Editing a nanobody against a heavy metal-associated domain protein

The target was a heavy metal-associated domain-containing protein from Lactobacillales.

Target sequence: MMNEVNSSHKWLLEGIDCANCAAKVERGVASIPGVTESNVNFMTKTLRFEVSDEQENLTLANIQEKLTSWNQTLL

Starting nanobody, numbered sequentially along the chain: EVQLVESGGGLVQAGGSLRLSCVASGIAISLSSLAWYRQPPGNERDWVATIARGLIVYADSVKGRFTVSRDNAKNTLYLQMNSLEPEDTATYYCWDYRNRIWGQGTLVTVSS

The predicted pose of the binder on its target:
């Protein structure tokens, strides 16, 4: 039985066209409180991350808002 | 000033498709960060997808079945929903991150 401390998420990213942009997303998501792992696969356009169950809804909302602030600075 | 109006909801059979619209006024869709959310009956509001200029992000639960697009000439955001399941039954809302405005919602009911 898997531990219930963390939950795993996979989100599809459209519009990421460079490896540096993918790396910025990966590091930015990793910096958000409650995120325990963060990986962006540039080839599959997939963001994977793990979140603590205690603050999952807040953390997911923070990630979503962080991504909107980066659309102008992902270059 | 800023308004978001959802439409296109209705009753659809499982396996069917439906396209929702969110018409904006007071903002330009092309310059805006927007989201689709849904609230199933008796449940919490769930995030579906976010669009921010050239970036679109989808929740895992709708991956491959739902597509976000926009028509800048009509100032309208779309949600194309395919392969609908009864679990997709919800009131669907669009949300504007900058102005923190919800639309009034459009009800989608998926019957078996």

All structures and binding outcomes described here were predicted by computation, not measured.

The first mutant combined S33->N in the binder's CDR1 with A52->Q and G54->N in CDR2, and was predicted to weaken binding. S33 and A52 had rested against the target's helical T68, while G54 had grazed target E14 and G15. Larger side chains may have crowded this surface, but the mutant gave no reliable pose to check.

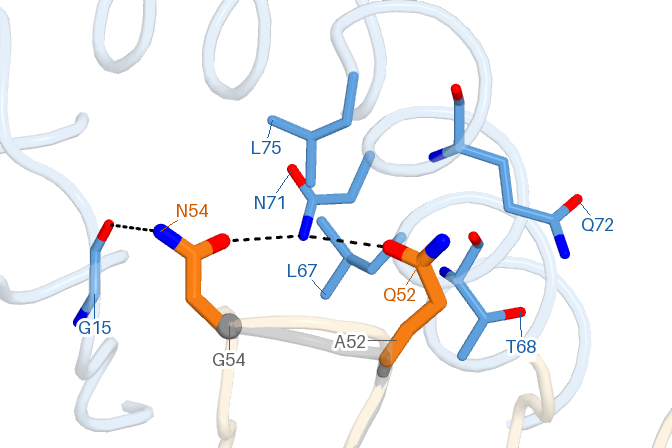
A52->Q and G54->N near target G15, T68 and N71, with old side chains in gray, new ones in orange and target residues in blue. The close-ups each come from a single predicted structure, whose polar contacts are dashed; the text counts only contacts that most of the models share.

Carrying A28->I, A52->L and V57->I, the binder was expected to bind worse than the parent sequence, meaning the best design so far. A28 had made no lasting contact, whereas A52 had touched target T68 and V57 had sat against the target's hydrophobic W11, L13 and L67. The two CDR2 edits were therefore likelier causes, though their new contacts were uncertain.

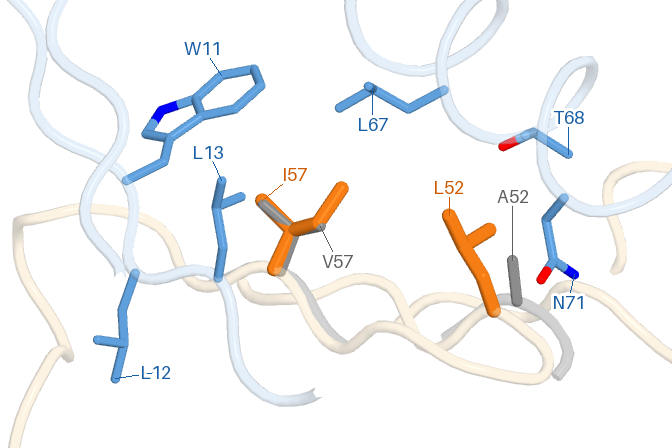
V57->I and A52->L beside target W11, L13, L67 and T68.

The S30->D and A52->L variant was modelled as an affinity-reducing change. Of the two original residues, only A52 had steadily touched the target, at T68. That cast suspicion on leucine in this setting, without clearing the new charge in CDR1.

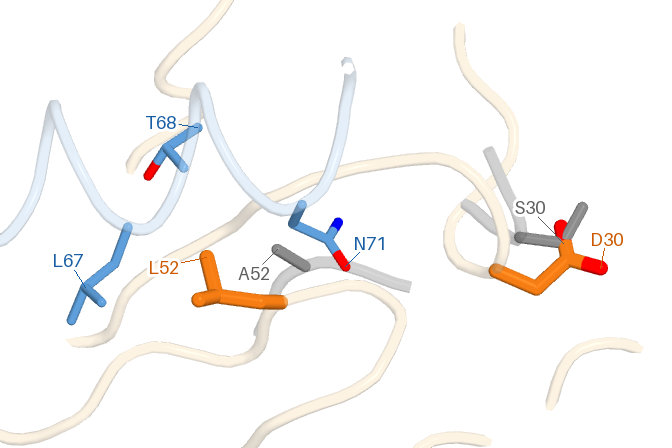
A52->L and S30->D with target L67, T68 and N71.

The CDR2 edits L55->Y, V57->L and Y58->N compromised predicted affinity. L55 and V57 had covered a hydrophobic patch around target L13, and Y58 had lain against target L12 and E14, with a backbone hydrogen bond to L12. Disturbed packing was plausible, but no single edit could be blamed.

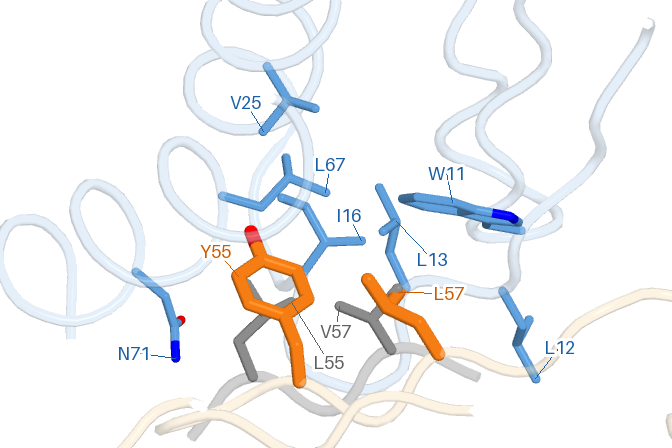
L55->Y and V57->L among target W11, L13, I16 and L67.

Together, R53->Y, Y58->A and R100->Y weakened computed binding. R53 had touched target N71, and R100 in CDR3 had formed a salt bridge with target E65. Tyrosine cannot supply that positive charge, and alanine offers little of Y58's packing surface, so either loss could have mattered. The starting design remained the parent sequence.

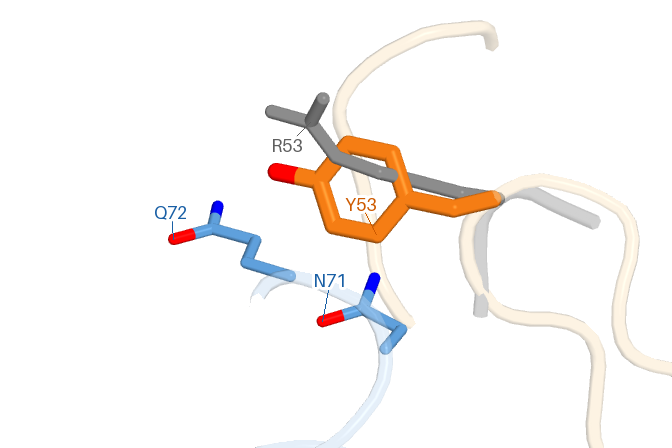
R53->Y laid onto the earlier design's pose, near target N71 and Q72.

With G54->H alone, the binder was predicted to bind better than the parent sequence. Glycine had only brushed target E14 and G15, but histidine leaned on G15 and hydrogen-bonded to its backbone. A glycine in a target loop leaves the backbone accessible, which probably suited the polar ring. Binder K63 also gained contact with target L12. The edit was kept.

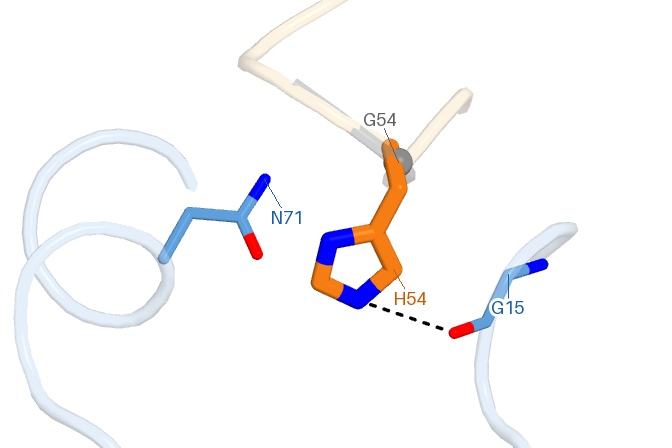
G54->H beside target G15 and N71.

Y58->I was a strongly affinity-reducing change in the prediction. Tyrosine had spanned L12 and E14 on the target's strand, and the mutant could not be placed with confidence. This parent sequence may have depended on the ring's broad contact.

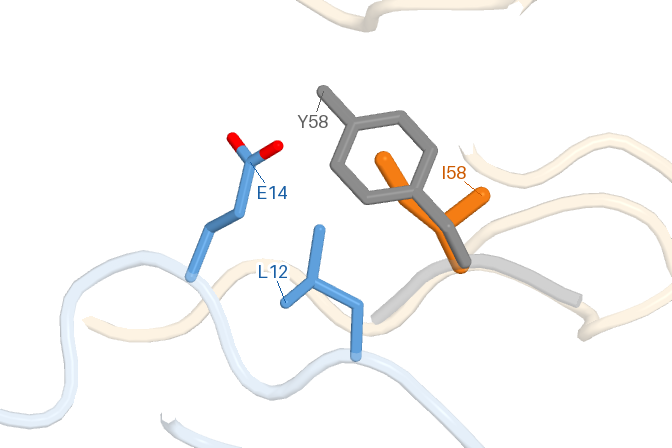
Y58->I opposite target L12 and E14.

The A52->D and V57->T edits severely compromised modelled affinity. A52 now lay against target T68 and N71, with its backbone hydrogen-bonded to N71, and V57 still met target W11, L13 and L67. Burying a charge or a hydroxyl at these packed positions probably carried a cost, since both must shed water.

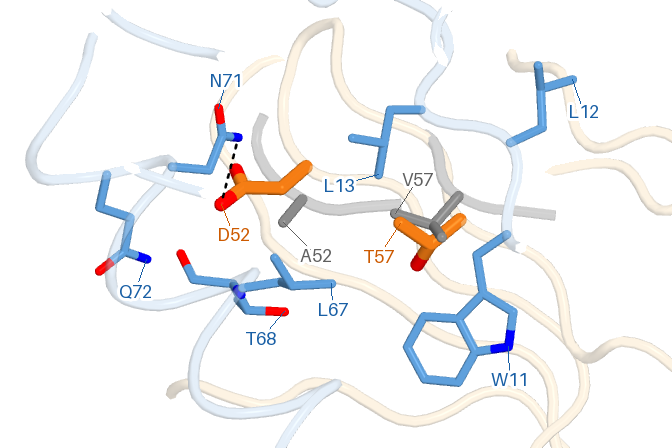
V57->T and A52->D near target W11, L13, T68 and N71.

S33->H greatly weakened predicted binding. The small serine had fitted against target T68, and no dependable complex emerged with histidine. Its ring may have been too bulky so close to the helix.

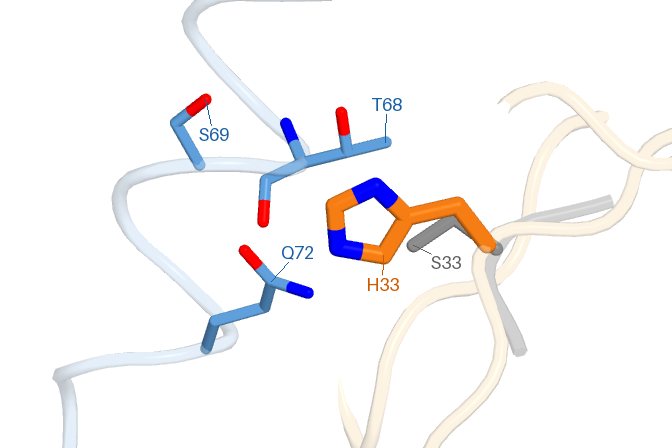
S33->H facing target T68, S69 and Q72.

Carrying only A52->L, the binder was expected to bind far worse than the parent sequence. Alanine had sat close to target T68 and N71, and leucine's placement was unresolved. With the surrounding CDR2 residues as they stood, there was apparently little room for it.

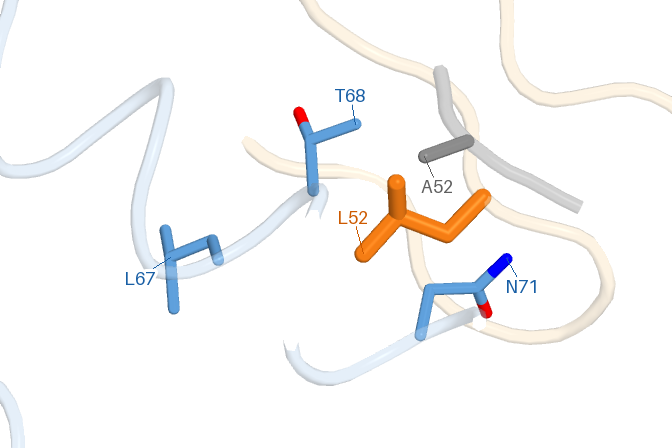
A52->L beside target L67, T68 and N71.

The A28->I and R98->D variant was computed to be roughly affinity-neutral. Neither position, in CDR1 and CDR3 respectively, held a steady target contact before or after, which probably explained why even a charge reversal was tolerated. Neither edit was kept.

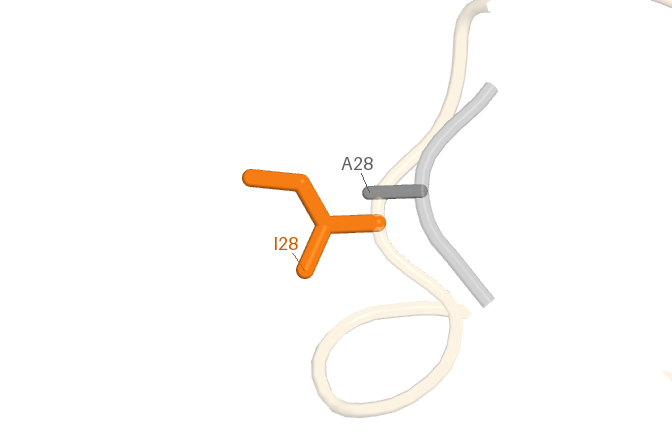
A28->I, with no target residue near enough to draw.

The I56->H edit left predicted affinity about the same. Both residues made a backbone-to-backbone hydrogen bond with target E14, an interaction that does not directly use the side chain. Binder Y97 picked up contact with target Q64, but the parent sequence stayed unchanged.

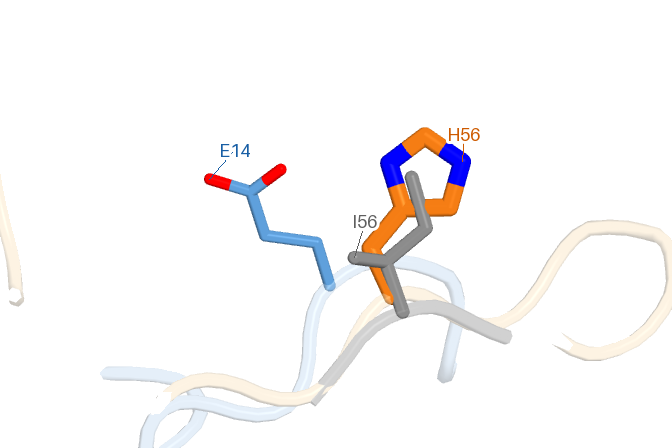
I56->H next to target E14.

Combining S33->L, A52->L and V57->I sharply weakened modelled binding. All three edits enlarged residues already touching the target, at T68, N71 and the patch of W11, L13 and L67. Crowding was a reasonable guess, though no trustworthy pose confirmed it.

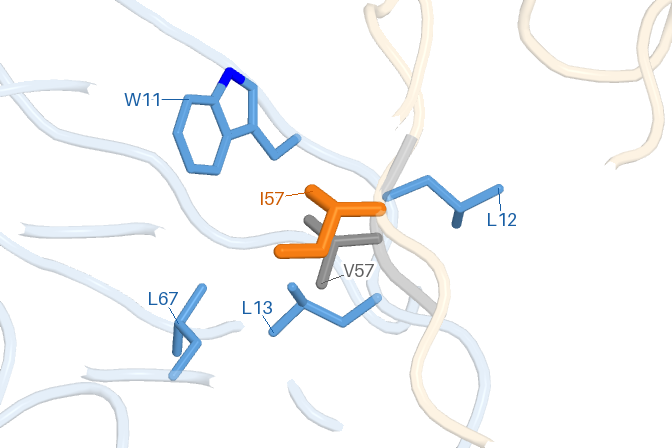
V57->I among target W11, L12, L13 and L67.

With R53->P and L55->F, the binder was predicted to bind better than the parent sequence. L55 had touched target I16 and W70, whereas phenylalanine reached L13, G15, I16, N71 and L74, and its backbone hydrogen-bonded to N71. Proline met target Q72 where arginine had met N71. Binder H54 traded its contacts with target G15 for hydrogen bonds to N71, and binder S33 left target T68 to bond with Q72. The aromatic ring may have filled the hydrophobic patch better while proline stiffened the loop, but their contributions could not be separated. Both joined H54 in the parent sequence.

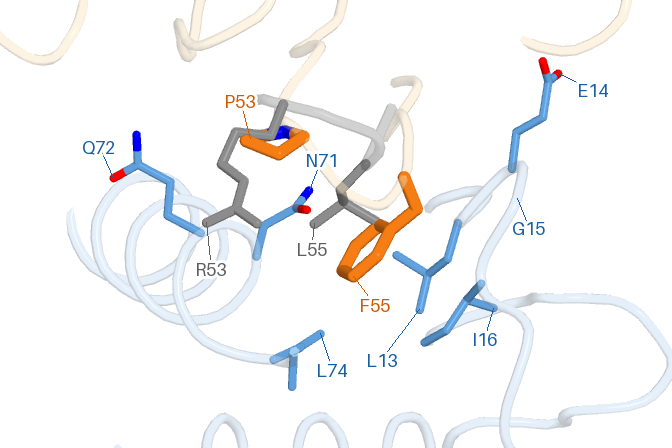
L55->F and R53->P with target L13, G15, I16, N71, Q72 and L74.

S33->N was modelled as a strongly affinity-reducing change. Serine had been hydrogen-bonded to target Q72. Asparagine can make such bonds too, so the loss suggested, as with histidine, that size or geometry mattered here.

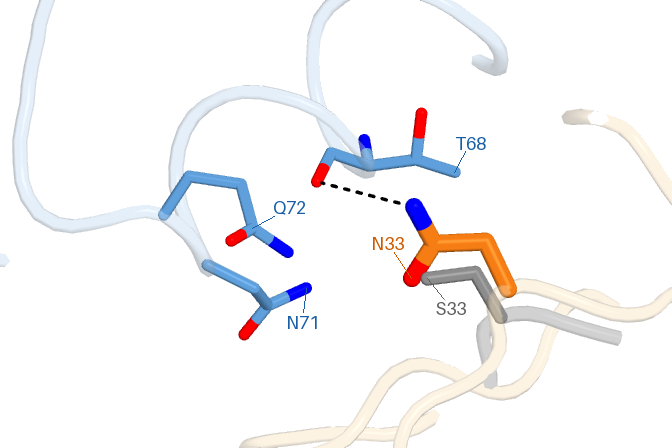
S33->N near target T68, N71 and Q72.

The F55->H, V57->M and A59->Q edits badly compromised computed affinity. F55 and V57 had covered the target's W11, L13 and I16 between them, while A59 had only skimmed K10 and W11. A more polar ring and a longer, flexible chain may have fitted this greasy surface poorly, but the new contacts were unresolved.

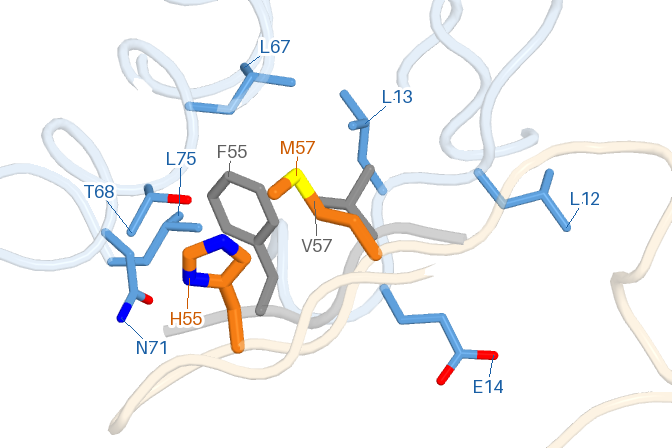
F55->H and V57->M near target L13, E14, L67 and N71.

I56->L greatly weakened predicted binding. Isoleucine's only steady contact had been its backbone bond to target E14, and histidine had been tolerated here earlier. The contacts did not explain this result.

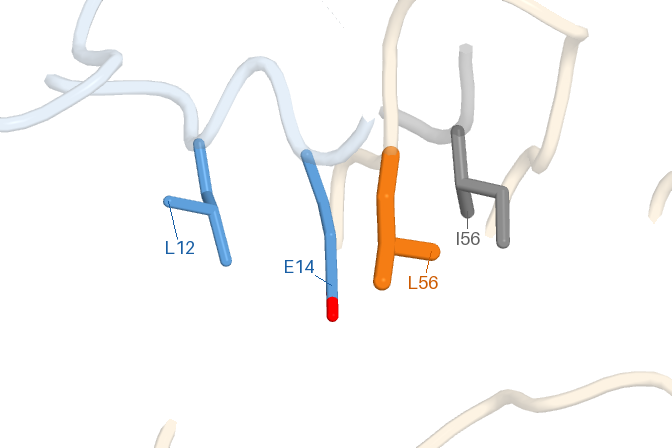
I56->L beside target L12 and E14.

Carrying A52->L, I56->H and Y58->I, the binder was expected to bind far better than the parent sequence. Where A52 had touched only target N71, leucine spread across L67, T68 and N71. H56 and I58 preserved the backbone bonds to target E14 and L12, and I58 still lay against L12, though no longer against E14. Binder D60 gained a salt bridge with target K10 and binder S33 regained target T68, while P53 and H54 lost their contacts with target Q72 and N71.

A52->L and Y58->I had each been very damaging alone, before P53 and F55 arrived. The altered loop, or the combination itself, may have seated CDR2 so that leucine's bulk became useful packing. All three edits were carried forward.

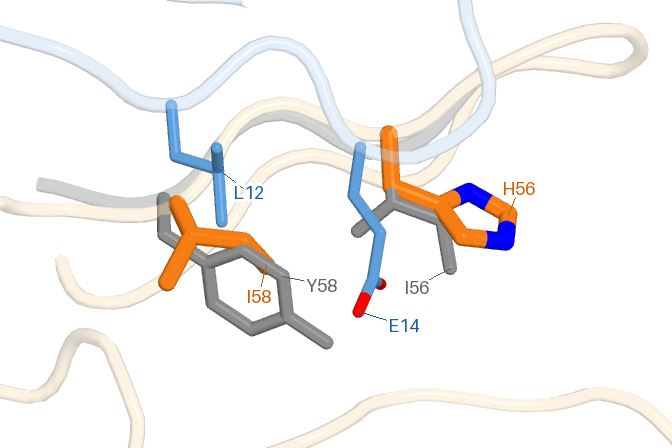
Y58->I and I56->H opposite target L12 and E14.

The F55->L, I58->Y and R98->K variant was predicted to be strongly affinity-reducing. Leucine retained phenylalanine's contacts with target L13, G15 and I16 and added E14, tyrosine gained packing and a hydrogen bond at E14, and binder position 98 still had no steady partner. Binder H56 added a bond to target E14, and binder Y37 replaced T50 in bonding to target Q64. These contacts did not account for the loss, showing that more contacts need not mean a better design. The edits were dropped.

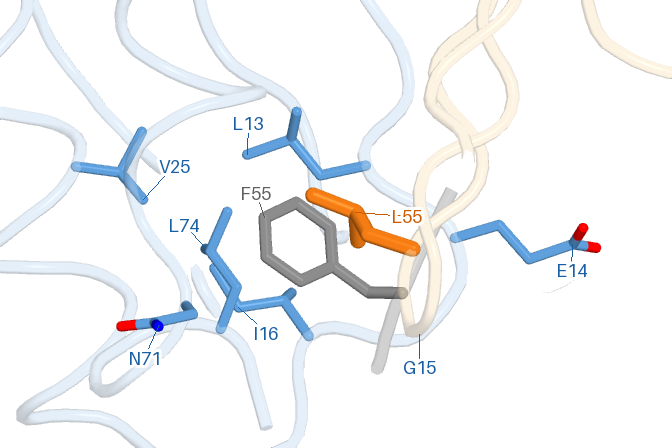
F55->L among target L13, E14, G15 and I16.

The best design overall carried A52->L, R53->P, G54->H, L55->F, I56->H and Y58->I. It was predicted to bind far better than the starting nanobody, with moderate confidence in its modelled interface.

Final sequence: EVQLVESGGGLVQAGGSLRLSCVASGIAISLSSLAWYRQPPGNERDWVATILPHFHVIADSVKGRFTVSRDNAKNTLYLQMNSLEPEDTATYYCWDYRNRIWGQGTLVTVSS

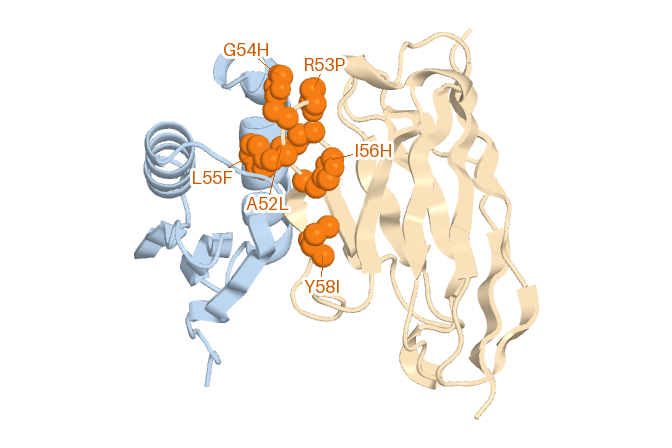
The whole final complex, with the target in pale blue, the binder in pale orange and side chains that differ from the start as orange spheres.

Against this target, the predictions favored a CDR2 that paired its backbone with the target's strand, through binder positions 56 and 58 at target E14 and L12, and surrounded that pairing with hydrophobic side chains. Binder F55 covered target L13, G15 and I16, V57 met W11 and L13, I58 met L12, and L52 lay along the helix at L67, T68 and N71. L52 and I58 were favored only together, alongside P53, F55 and H56. Histidine at binder position 54 was the only edit shown to help alone, though its partner shifted, ending at target L75. Around this core, the favored design had polar pairings of binder D60 with target K10, R100 with E65, and T50 and Y97 with Q64.

The predictions argued against enlarging binder S33 or placing leucine at 56. Mutants replacing V57, F55 or R100 also fared worse, although always with other edits present, so the cautious choices were a compact valine, a nonpolar aromatic ring and a positive charge, respectively.